The target was a DUF1579 domain-containing protein from Pseudomonadota: MKNFILMLVLTLSFPVLSQQQPVNVCRQDPHFKDWDFWIGNWDVYDNTSGKKAGTNLIIKTEDGCTIKEHWTNGIGGKGFSMNYYNPLSQKWRQIWVSGPGYLIDYQGGLNASGAMVLEGHIEYYGTGVKQPFRGTWSQYKNGDVRQFFEVKTKEGVWTVWFDGRYTRRSTP

The starting design was an 81-residue minibinder: SKAKELLRRLADAKERGDYIAVADVRQEAVDNLDEKQRRLVLGLAGEYLGQFPSISSVPEEDLKEFMADPEVRDLIEQLMR

Co-folded model of the target and the binder:
Amino acid sequence: MKNFILMLVLTLSFPVLSQQQPVNVCRQDPHFKDWDFWIGNWDVYDNTSGKKAGTNLIIKTEDGCTIKEHWTNGIGGKGFSMNYYNPLSQKWRQIWVSGPGYLIDYQGGLNASGAMVLEGHIEYYGTGVKQPFRGTWSQYKNGDVRQFFEVKTKEGVWTVWFDGRYTRRSTP
Amino acid sequence: SKAKELLRRLADAKERGDYIAVADVRQEAVDNLDEKQRRLVLGLAGEYLGQFPSISSVPEEDLKEFMADPEVRDLIEQLMR
Repeated sequence: MKNFILMLVLTLSFPVLSQQQPVNVCRQDPHFKDWDFWIGNWDVYDNTSGKKAGTNLIIKTEDGCTIKEHWTNGIGGKGFSMNYYNPLSQKWRQIWVSGPGYLIDYQGGLNASGAMVLEGHIEYYGTGVKQPFRGTWSQYKNGDVRQFFEVKTKEGVWTVWFDGRYTRRSTP
Repeated sequence: SKAKELLRRLADAKERGDYIAVADVRQEAVDNLDEKQRRLVLGLAGEYLGQFPSISSVPEEDLKEFMADPEVRDLIEQLMR
């Protein structure tokens, strides 16, 4: 009888409180929320043509440490980016990958107007060329998002790669 | 013209399923074409790669202007198949 009482006490002596999760910095530091205006399920239109370019699902994951992008164009082609804030460098970084051929790797942060500005390079697998590349995400007053991509020519001129407007998807 | 050369290379790369060559055409379009021609070539390549910009970036009136050239029309139609 003493052994059954001892076993019962041992099973009840560790309260759930000993397993509390630590508070993570990605939820505490407000800079991890700098890009939250981009989070959503979006229809994306091209500002130059007015035509629909595709859909983009932007989700915050890893307990607030990462923003993931899932792009789908009008014919079902897909792209992905991983995005994070590094509190040591005080910069955001995006790595964009899609089908074979190139990647984009760039970093930056909010400018004075509250736009997210990243600069880096588009890197082509075949030629090994790296072209300077810049992305700017900004908010319209109604909560729509502008995504403005530029690439630098060999003559040193910034030219438009993509100019898009994000509108919240209408779900059936 | 340089735009036609890039369109022919793009069509050939697509026929071979050579995604790397398609992306290389995009790089050359950035460096060698004016804005309207660049938008067409980037758009056609992006459509195939499932990326942006795609053909949706080309205004309809510009597309009509390009298609007035029979060789360009044939290449665009080939690339959109």

The site lay across the target's strands and adjoining loops. Binder helices 2 and 3 covered a surface that included target Tyr102, Tyr124, Val151 and Trp161. The following binder loop set Phe52 among target Trp71, Trp96, Phe149 and Phe162, then ran past target Asp46 and Ser49 to helix 4, beside target Lys51. All structures and effects described here were predicted by computation, and none was tested in an experiment.

The first candidate changed binder Glu60 to Tyr, and in silico its affinity declined sharply relative to the parent sequence, meaning the best design at the time. Glu60, on helix 4, had formed a salt bridge with target Lys51. With tyrosine, the binder could not be placed reliably on the target. A bulky ring may have been a poor substitute for a polar partner to the lysine, and the replacement was dropped.

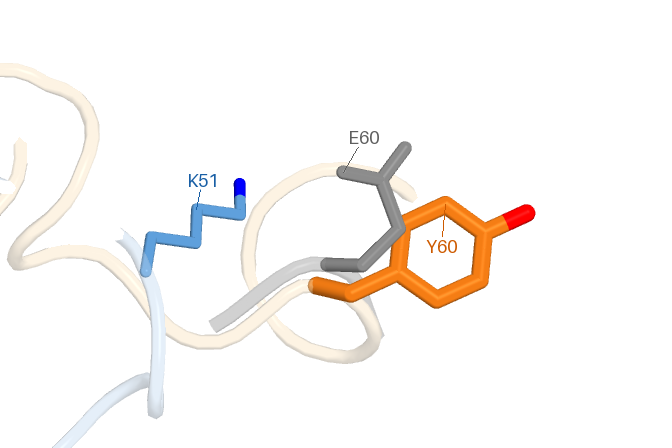
Binder Glu60 to Tyr, laid onto the earlier design's pose, with the old side chain in gray, the new one in orange and target Lys51 in blue. Only one of the repeated predictions is pictured each time, with dashes for its possible hydrogen bonds; the description keeps to bonds found in a majority of the models.

The Val30 to Ile candidate, set against the parent sequence, was predicted to be a weaker binder. On helix 2, valine had nestled among target Gln131, Val151, Thr153 and Trp161, whereas isoleucine kept only Val151 and Trp161. Binder Arg26 and Gln51 also lost their hydrogen bonds to target Tyr102, although some contacts formed elsewhere. The extra carbon probably overfilled a snug space and shifted the helix. Valine stayed.

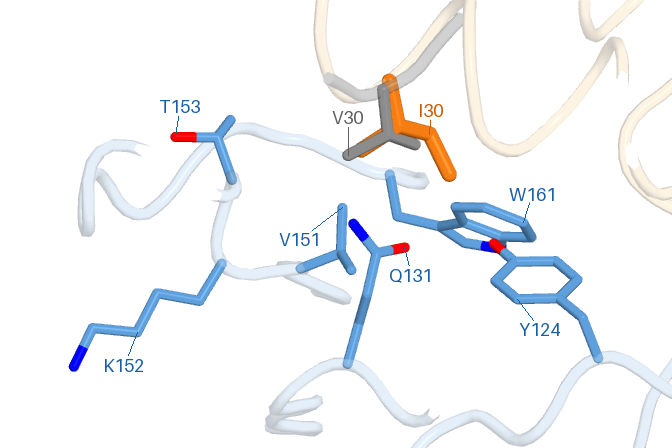
Binder Val30 to Ile among target Gln131, Val151, Thr153 and Trp161.

Next came binder Arg38 to Gln, and predicted affinity worsened greatly. The arginine had reached from helix 3 to lie against target Thr159 and hydrogen-bond to it. The candidate gave no dependable model of the complex, so its contacts could not be read, but the shorter, neutral glutamine may have been unable to span that gap. It was discarded.

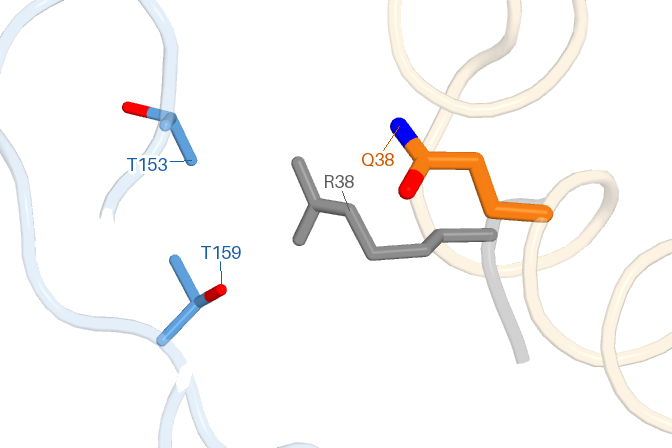
Binder Arg38 to Gln near target Thr153 and Thr159.

Changing binder Glu47 to Ile appeared highly detrimental to modelled binding. This helix 3 glutamate had only grazed target Asn73 and Ile75, yet with isoleucine the bound arrangement became uncertain. Such light contacts did not explain so large a loss, though a branched, hydrophobic side chain might have disturbed the helix near the binding loop. The parent sequence stood.

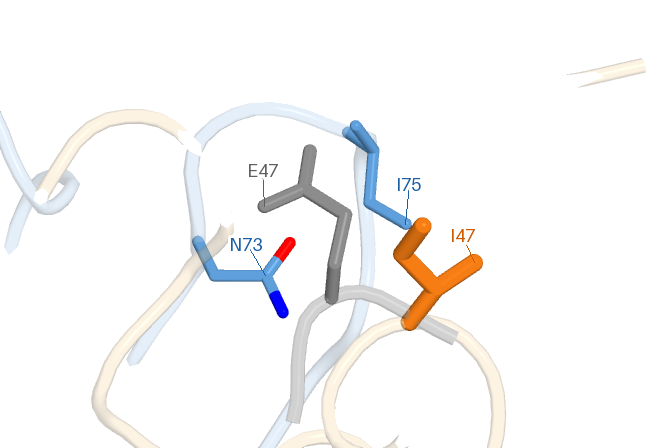
Binder Glu47 to Ile beside target Asn73 and Ile75.

With binder Asp24 changed to Asn, computed affinity was on par with the parent sequence. This helix 2 position traded its contact with target Thr127 for one with neighboring Gly126. Asparagine keeps the shape of aspartate without its charge, which suggested that the charge mattered little against this target loop. The replacement was not carried forward.

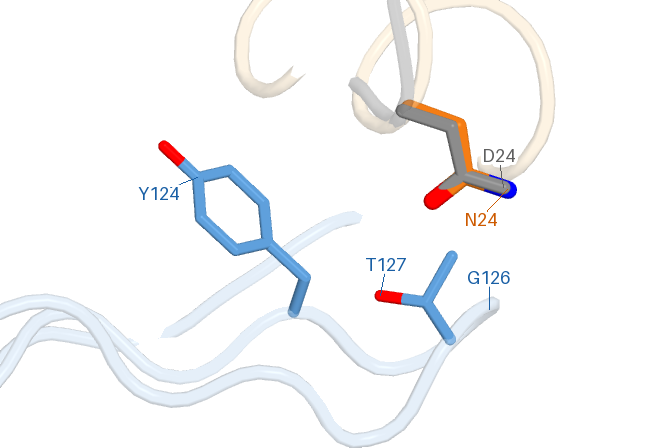
Binder Asp24 to Asn with target Tyr124, Gly126 and Thr127.

The Gln27 to Lys candidate was modelled as a binder equivalent to the parent sequence. Glutamine had rested on target Tyr124 and Val129 from helix 2, and lysine kept both while also reaching target Gln131. Both side chains offer a run of carbon atoms, which probably counted for more here than their polar tips. Glutamine was left in place.

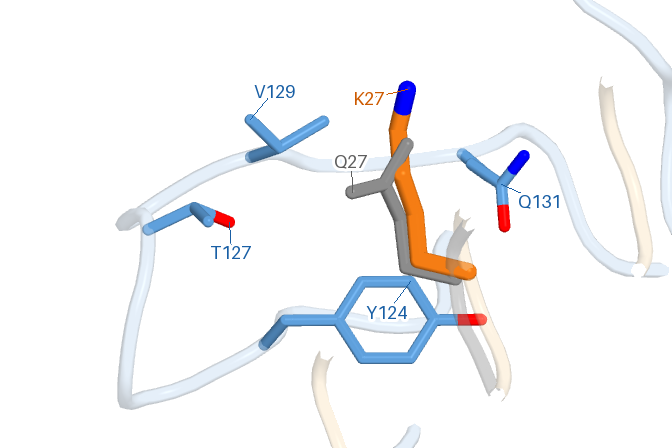
Binder Gln27 to Lys with target Tyr124, Val129 and Gln131.

Binder Glu47 to Ser followed, and predicted affinity was maintained. Serine only brushed target Asn73 and no longer reached target Ile75. The glutamate's charge and length therefore seemed dispensable, and the earlier loss more likely came from introducing isoleucine. The parent sequence was unchanged.

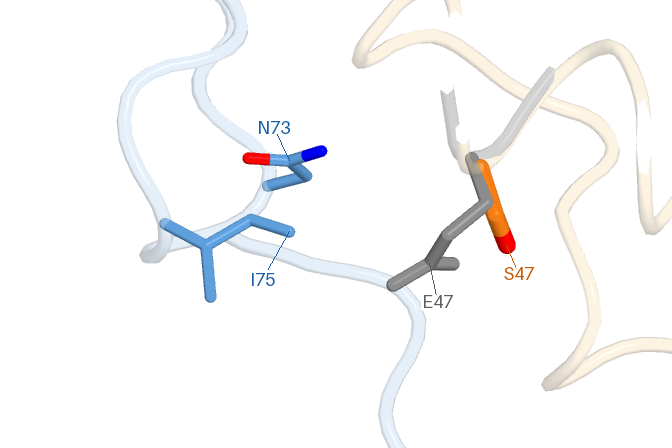
Binder Glu47 to Ser beside target Asn73 and Ile75.

Changing binder Glu60 to Asp appeared beneficial to predicted binding. The salt bridge to target Lys51 persisted on a side chain one carbon shorter, and binder Arg26 gained packing against target Tyr102. A shorter acid has less flexibility to lose on binding, but the nearly unchanged contacts gave no clear reason for the gain. This candidate became the parent sequence.

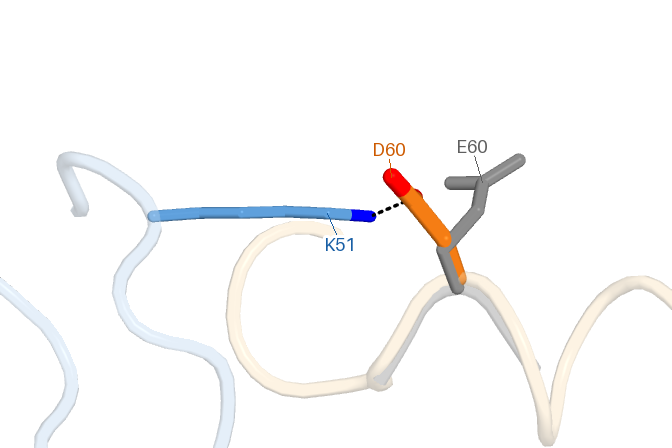
Binder Glu60 to Asp next to target Lys51.

In silico, the affinity of the Val30 to Gly candidate fell far below that of the new parent sequence. The valine's packing against target Gln131, Val151, Thr153 and Trp161 shrank to a faint touch on Thr153, and binder Arg38 lost its hold on target Thr159. Glycine probably left a cavity and may have loosened helix 2. Taken with the isoleucine result, this pointed to a space sized for valine, which was retained.

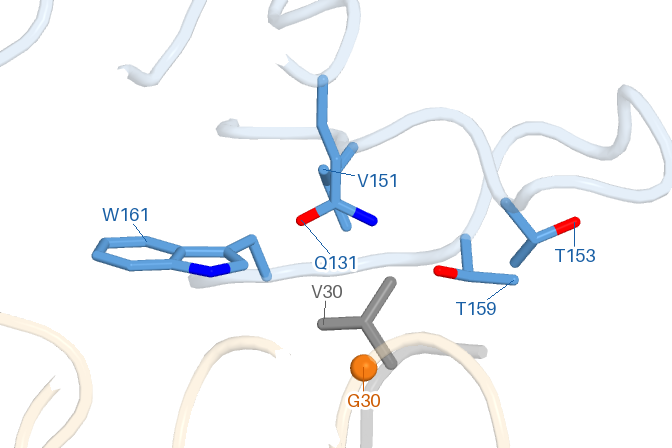
Binder Val30 to Gly among target Gln131, Val151, Thr153, Thr159 and Trp161.

Set against the parent sequence, the Arg39 to Tyr candidate was expected to bind about equally well. On helix 3, tyrosine kept the arginine's contact with target Thr48 and added target Val160. Binder Ser56 and Ser57 gained hydrogen bonds to the target, while binder Arg26 lost its packing against target Tyr102. The added contacts brought no net benefit, and the replacement was set aside.

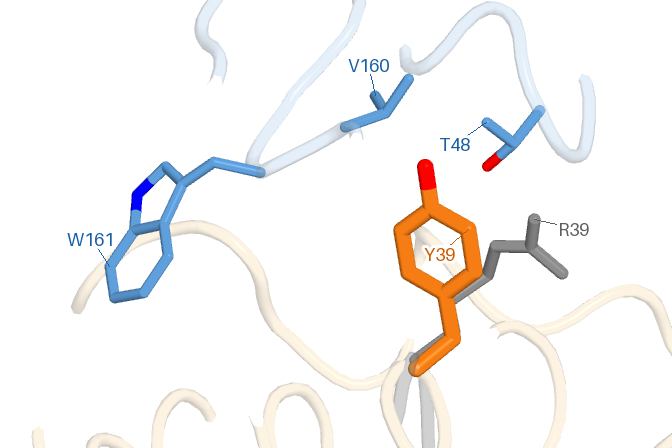
Binder Arg39 to Tyr with target Thr48, Val160 and Trp161.

Next came binder Gln51 to Ser, and predicted affinity improved greatly. This loop glutamine had lain against target Ser98 and Tyr102 and hydrogen-bonded to both. Serine gave up Ser98, kept a hydrogen bond to Tyr102 and settled against target Trp96. Helix 2 adjusted too: binder Asp24 and Gln27 gained hydrogen bonds to target Thr127 and Gln131, respectively, while binder Arg26 left target Tyr102. A compact hydroxyl side chain may have let the loop seat more closely while still satisfying the tyrosine. Ser51 joined Asp60 in the parent sequence.

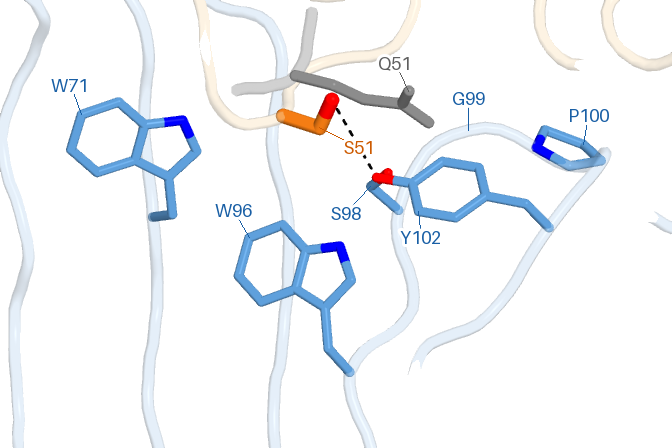
Binder Gln51 to Ser among target Trp71, Trp96, Ser98 and Tyr102.

Changing binder Ser51 to Phe appeared detrimental to computed binding. The ring touched target Trp96, Tyr102 and Ile104 but could not supply the serine's hydrogen bond to Tyr102. A backbone hydrogen bond between binder Leu49 and target Gly99 also disappeared. Despite its aromatic surroundings, the position seemed to suit a small polar residue, and serine was kept.

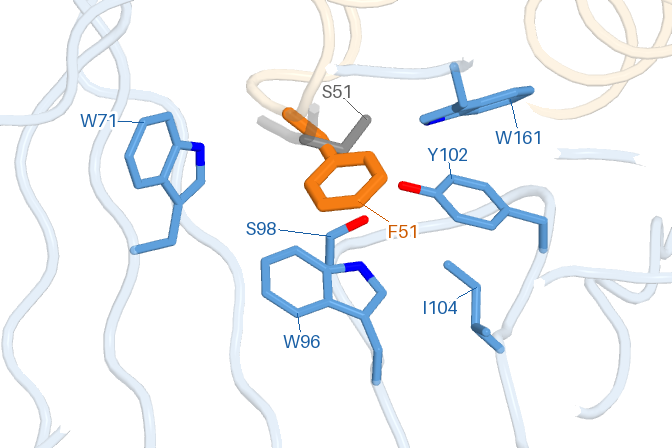
Binder Ser51 to Phe among target Trp96, Tyr102 and Ile104.

With binder Gln27 changed to Pro, affinity improved over the parent sequence in silico. Proline preserved the packing against target Tyr124, Val129 and Gln131, though the backbone hydrogen bond to Gln131 was lost. Binder Ala23 and Arg26 came into contact with target Tyr124, while binder Asp24 lost its hydrogen bond to target Thr127. Proline usually strains a helix, but here its ring may have supplied the nonpolar surface while angling helix 2 toward the tyrosine. The replacement was carried forward.

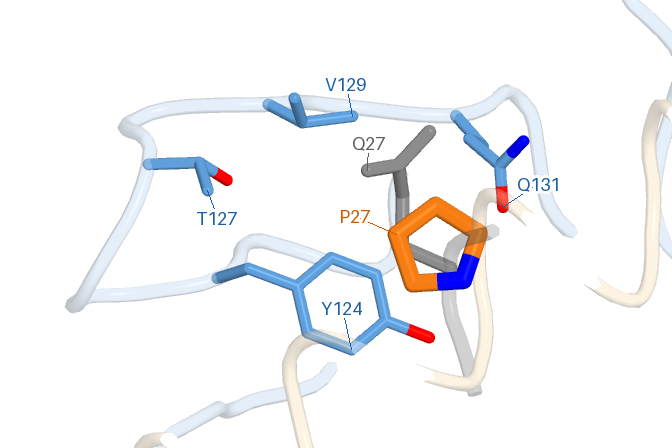
Binder Gln27 to Pro with target Tyr124, Thr127, Val129 and Gln131.

The Arg26 to Met candidate was predicted to be a stronger binder than the parent sequence. Both side chains extended from helix 2 against target Tyr102, Tyr124 and Trp161. Binder Asp31 and the backbone of binder Pro27 gained hydrogen bonds to target Gln131. In the binder loop, the Ser51 backbone gained one to target Trp71 as Phe52 lost one to target Trp161. Flexible, nonpolar methionine probably fitted among the aromatic rings without the cost of burying a charge. Met26 entered the parent sequence.

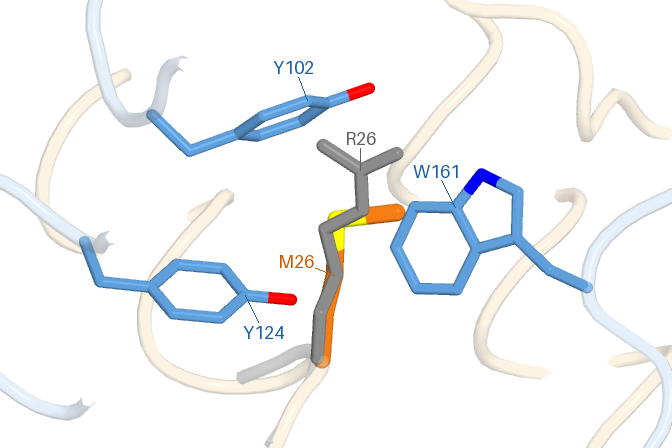
Binder Arg26 to Met among target Tyr102, Tyr124 and Trp161.

Binder Asp60 to Asn followed, and computed affinity was maintained. The salt bridge with target Lys51 became a hydrogen bond, suggesting that a neutral polar partner was enough. Loss of charge alone was thus unlikely to explain the earlier tyrosine result. Aspartate stayed.

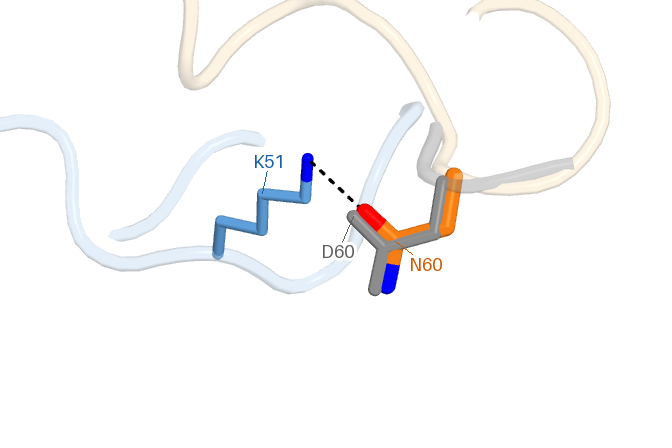
Binder Asp60 to Asn next to target Lys51.

Reverting binder Asp60 to Glu appeared inconsequential for predicted binding. Either acid formed the salt bridge with target Lys51. The earlier advantage of aspartate did not recur, so it may have depended on the surrounding sequence or reflected variation between predictions. The parent sequence kept Asp60.

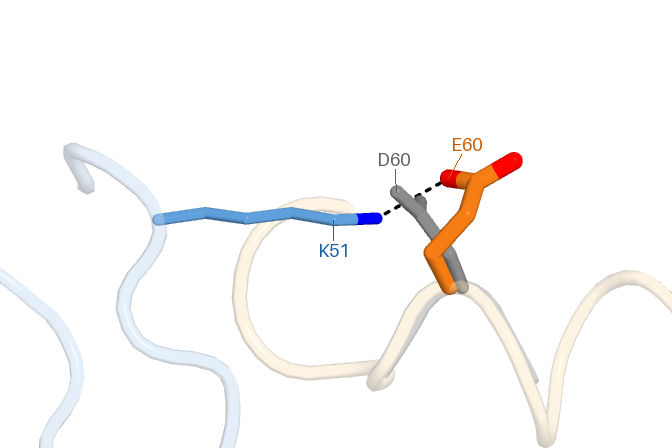
Binder Asp60 to Glu next to target Lys51.

In silico, the affinity of the Ser57 to Tyr candidate declined relative to the parent sequence. This loop serine had hydrogen-bonded to target Asp46. Tyrosine instead bonded to the backbone of target Val160 and Trp161 and leaned on target Phe162. Meanwhile, binder Ala23 lost contact with target Tyr124, and binder Pro27 lost its hydrogen bond to target Gln131. The large ring seemed to sacrifice a well-placed polar contact and unsettle helix 2, and it was not adopted.

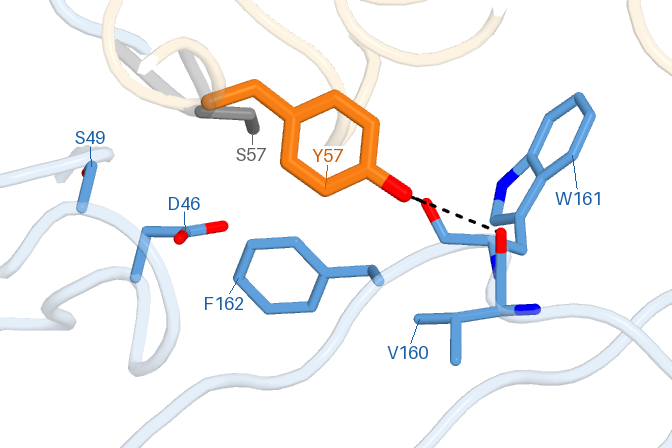
Binder Ser57 to Tyr with target Asp46, Val160, Trp161 and Phe162.

The best design overall combined Arg26 to Met, Gln27 to Pro, Gln51 to Ser and Glu60 to Asp. It had a confidently modelled interface and was predicted to bind far better than the starting design.

Its sequence was: SKAKELLRRLADAKERGDYIAVADVMPEAVDNLDEKQRRLVLGLAGEYLGSFPSISSVPDEDLKEFMADPEVRDLIEQLMR

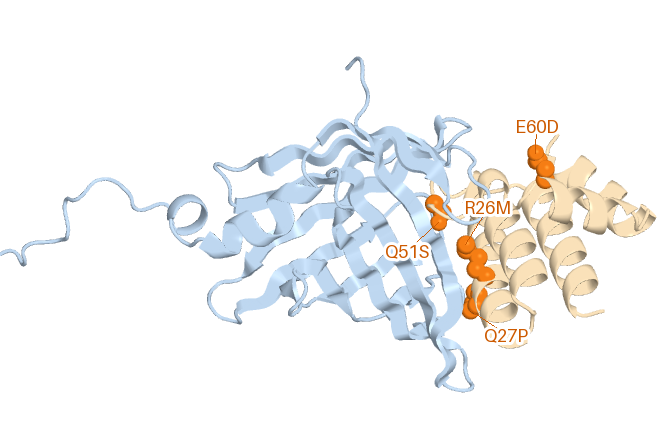
The whole final complex, with the target in pale blue, the binder in pale orange and the side chains that differ from the start as orange spheres.

The predictions favored a binder that met this target's aromatic surface with closely fitted, nonpolar side chains on helix 2. That meant methionine at binder position 26 among target Tyr102, Tyr124 and Trp161, proline at 27 against target Tyr124 and Val129, and valine at 30 against target Val151 and Trp161. In the binder loop, they favored small hydrogen-bonding residues, with Ser51 facing target Tyr102 and Ser57 facing target Asp46. Binder Phe52 occupied the target's aromatic cluster in both the starting and final designs, although it was never varied.

Around that core, the predictions favored keeping binder Arg38 for target Thr159 and offering target Lys51 an acid or a small amide at binder position 60. Binder positions 24 and 39 each tolerated the one replacement tried, and position 47 accepted serine. The changes to avoid were aromatic rings at binder positions 51, 57 and 60, a larger or much smaller residue at 30, glutamine at 38 and isoleucine at 47.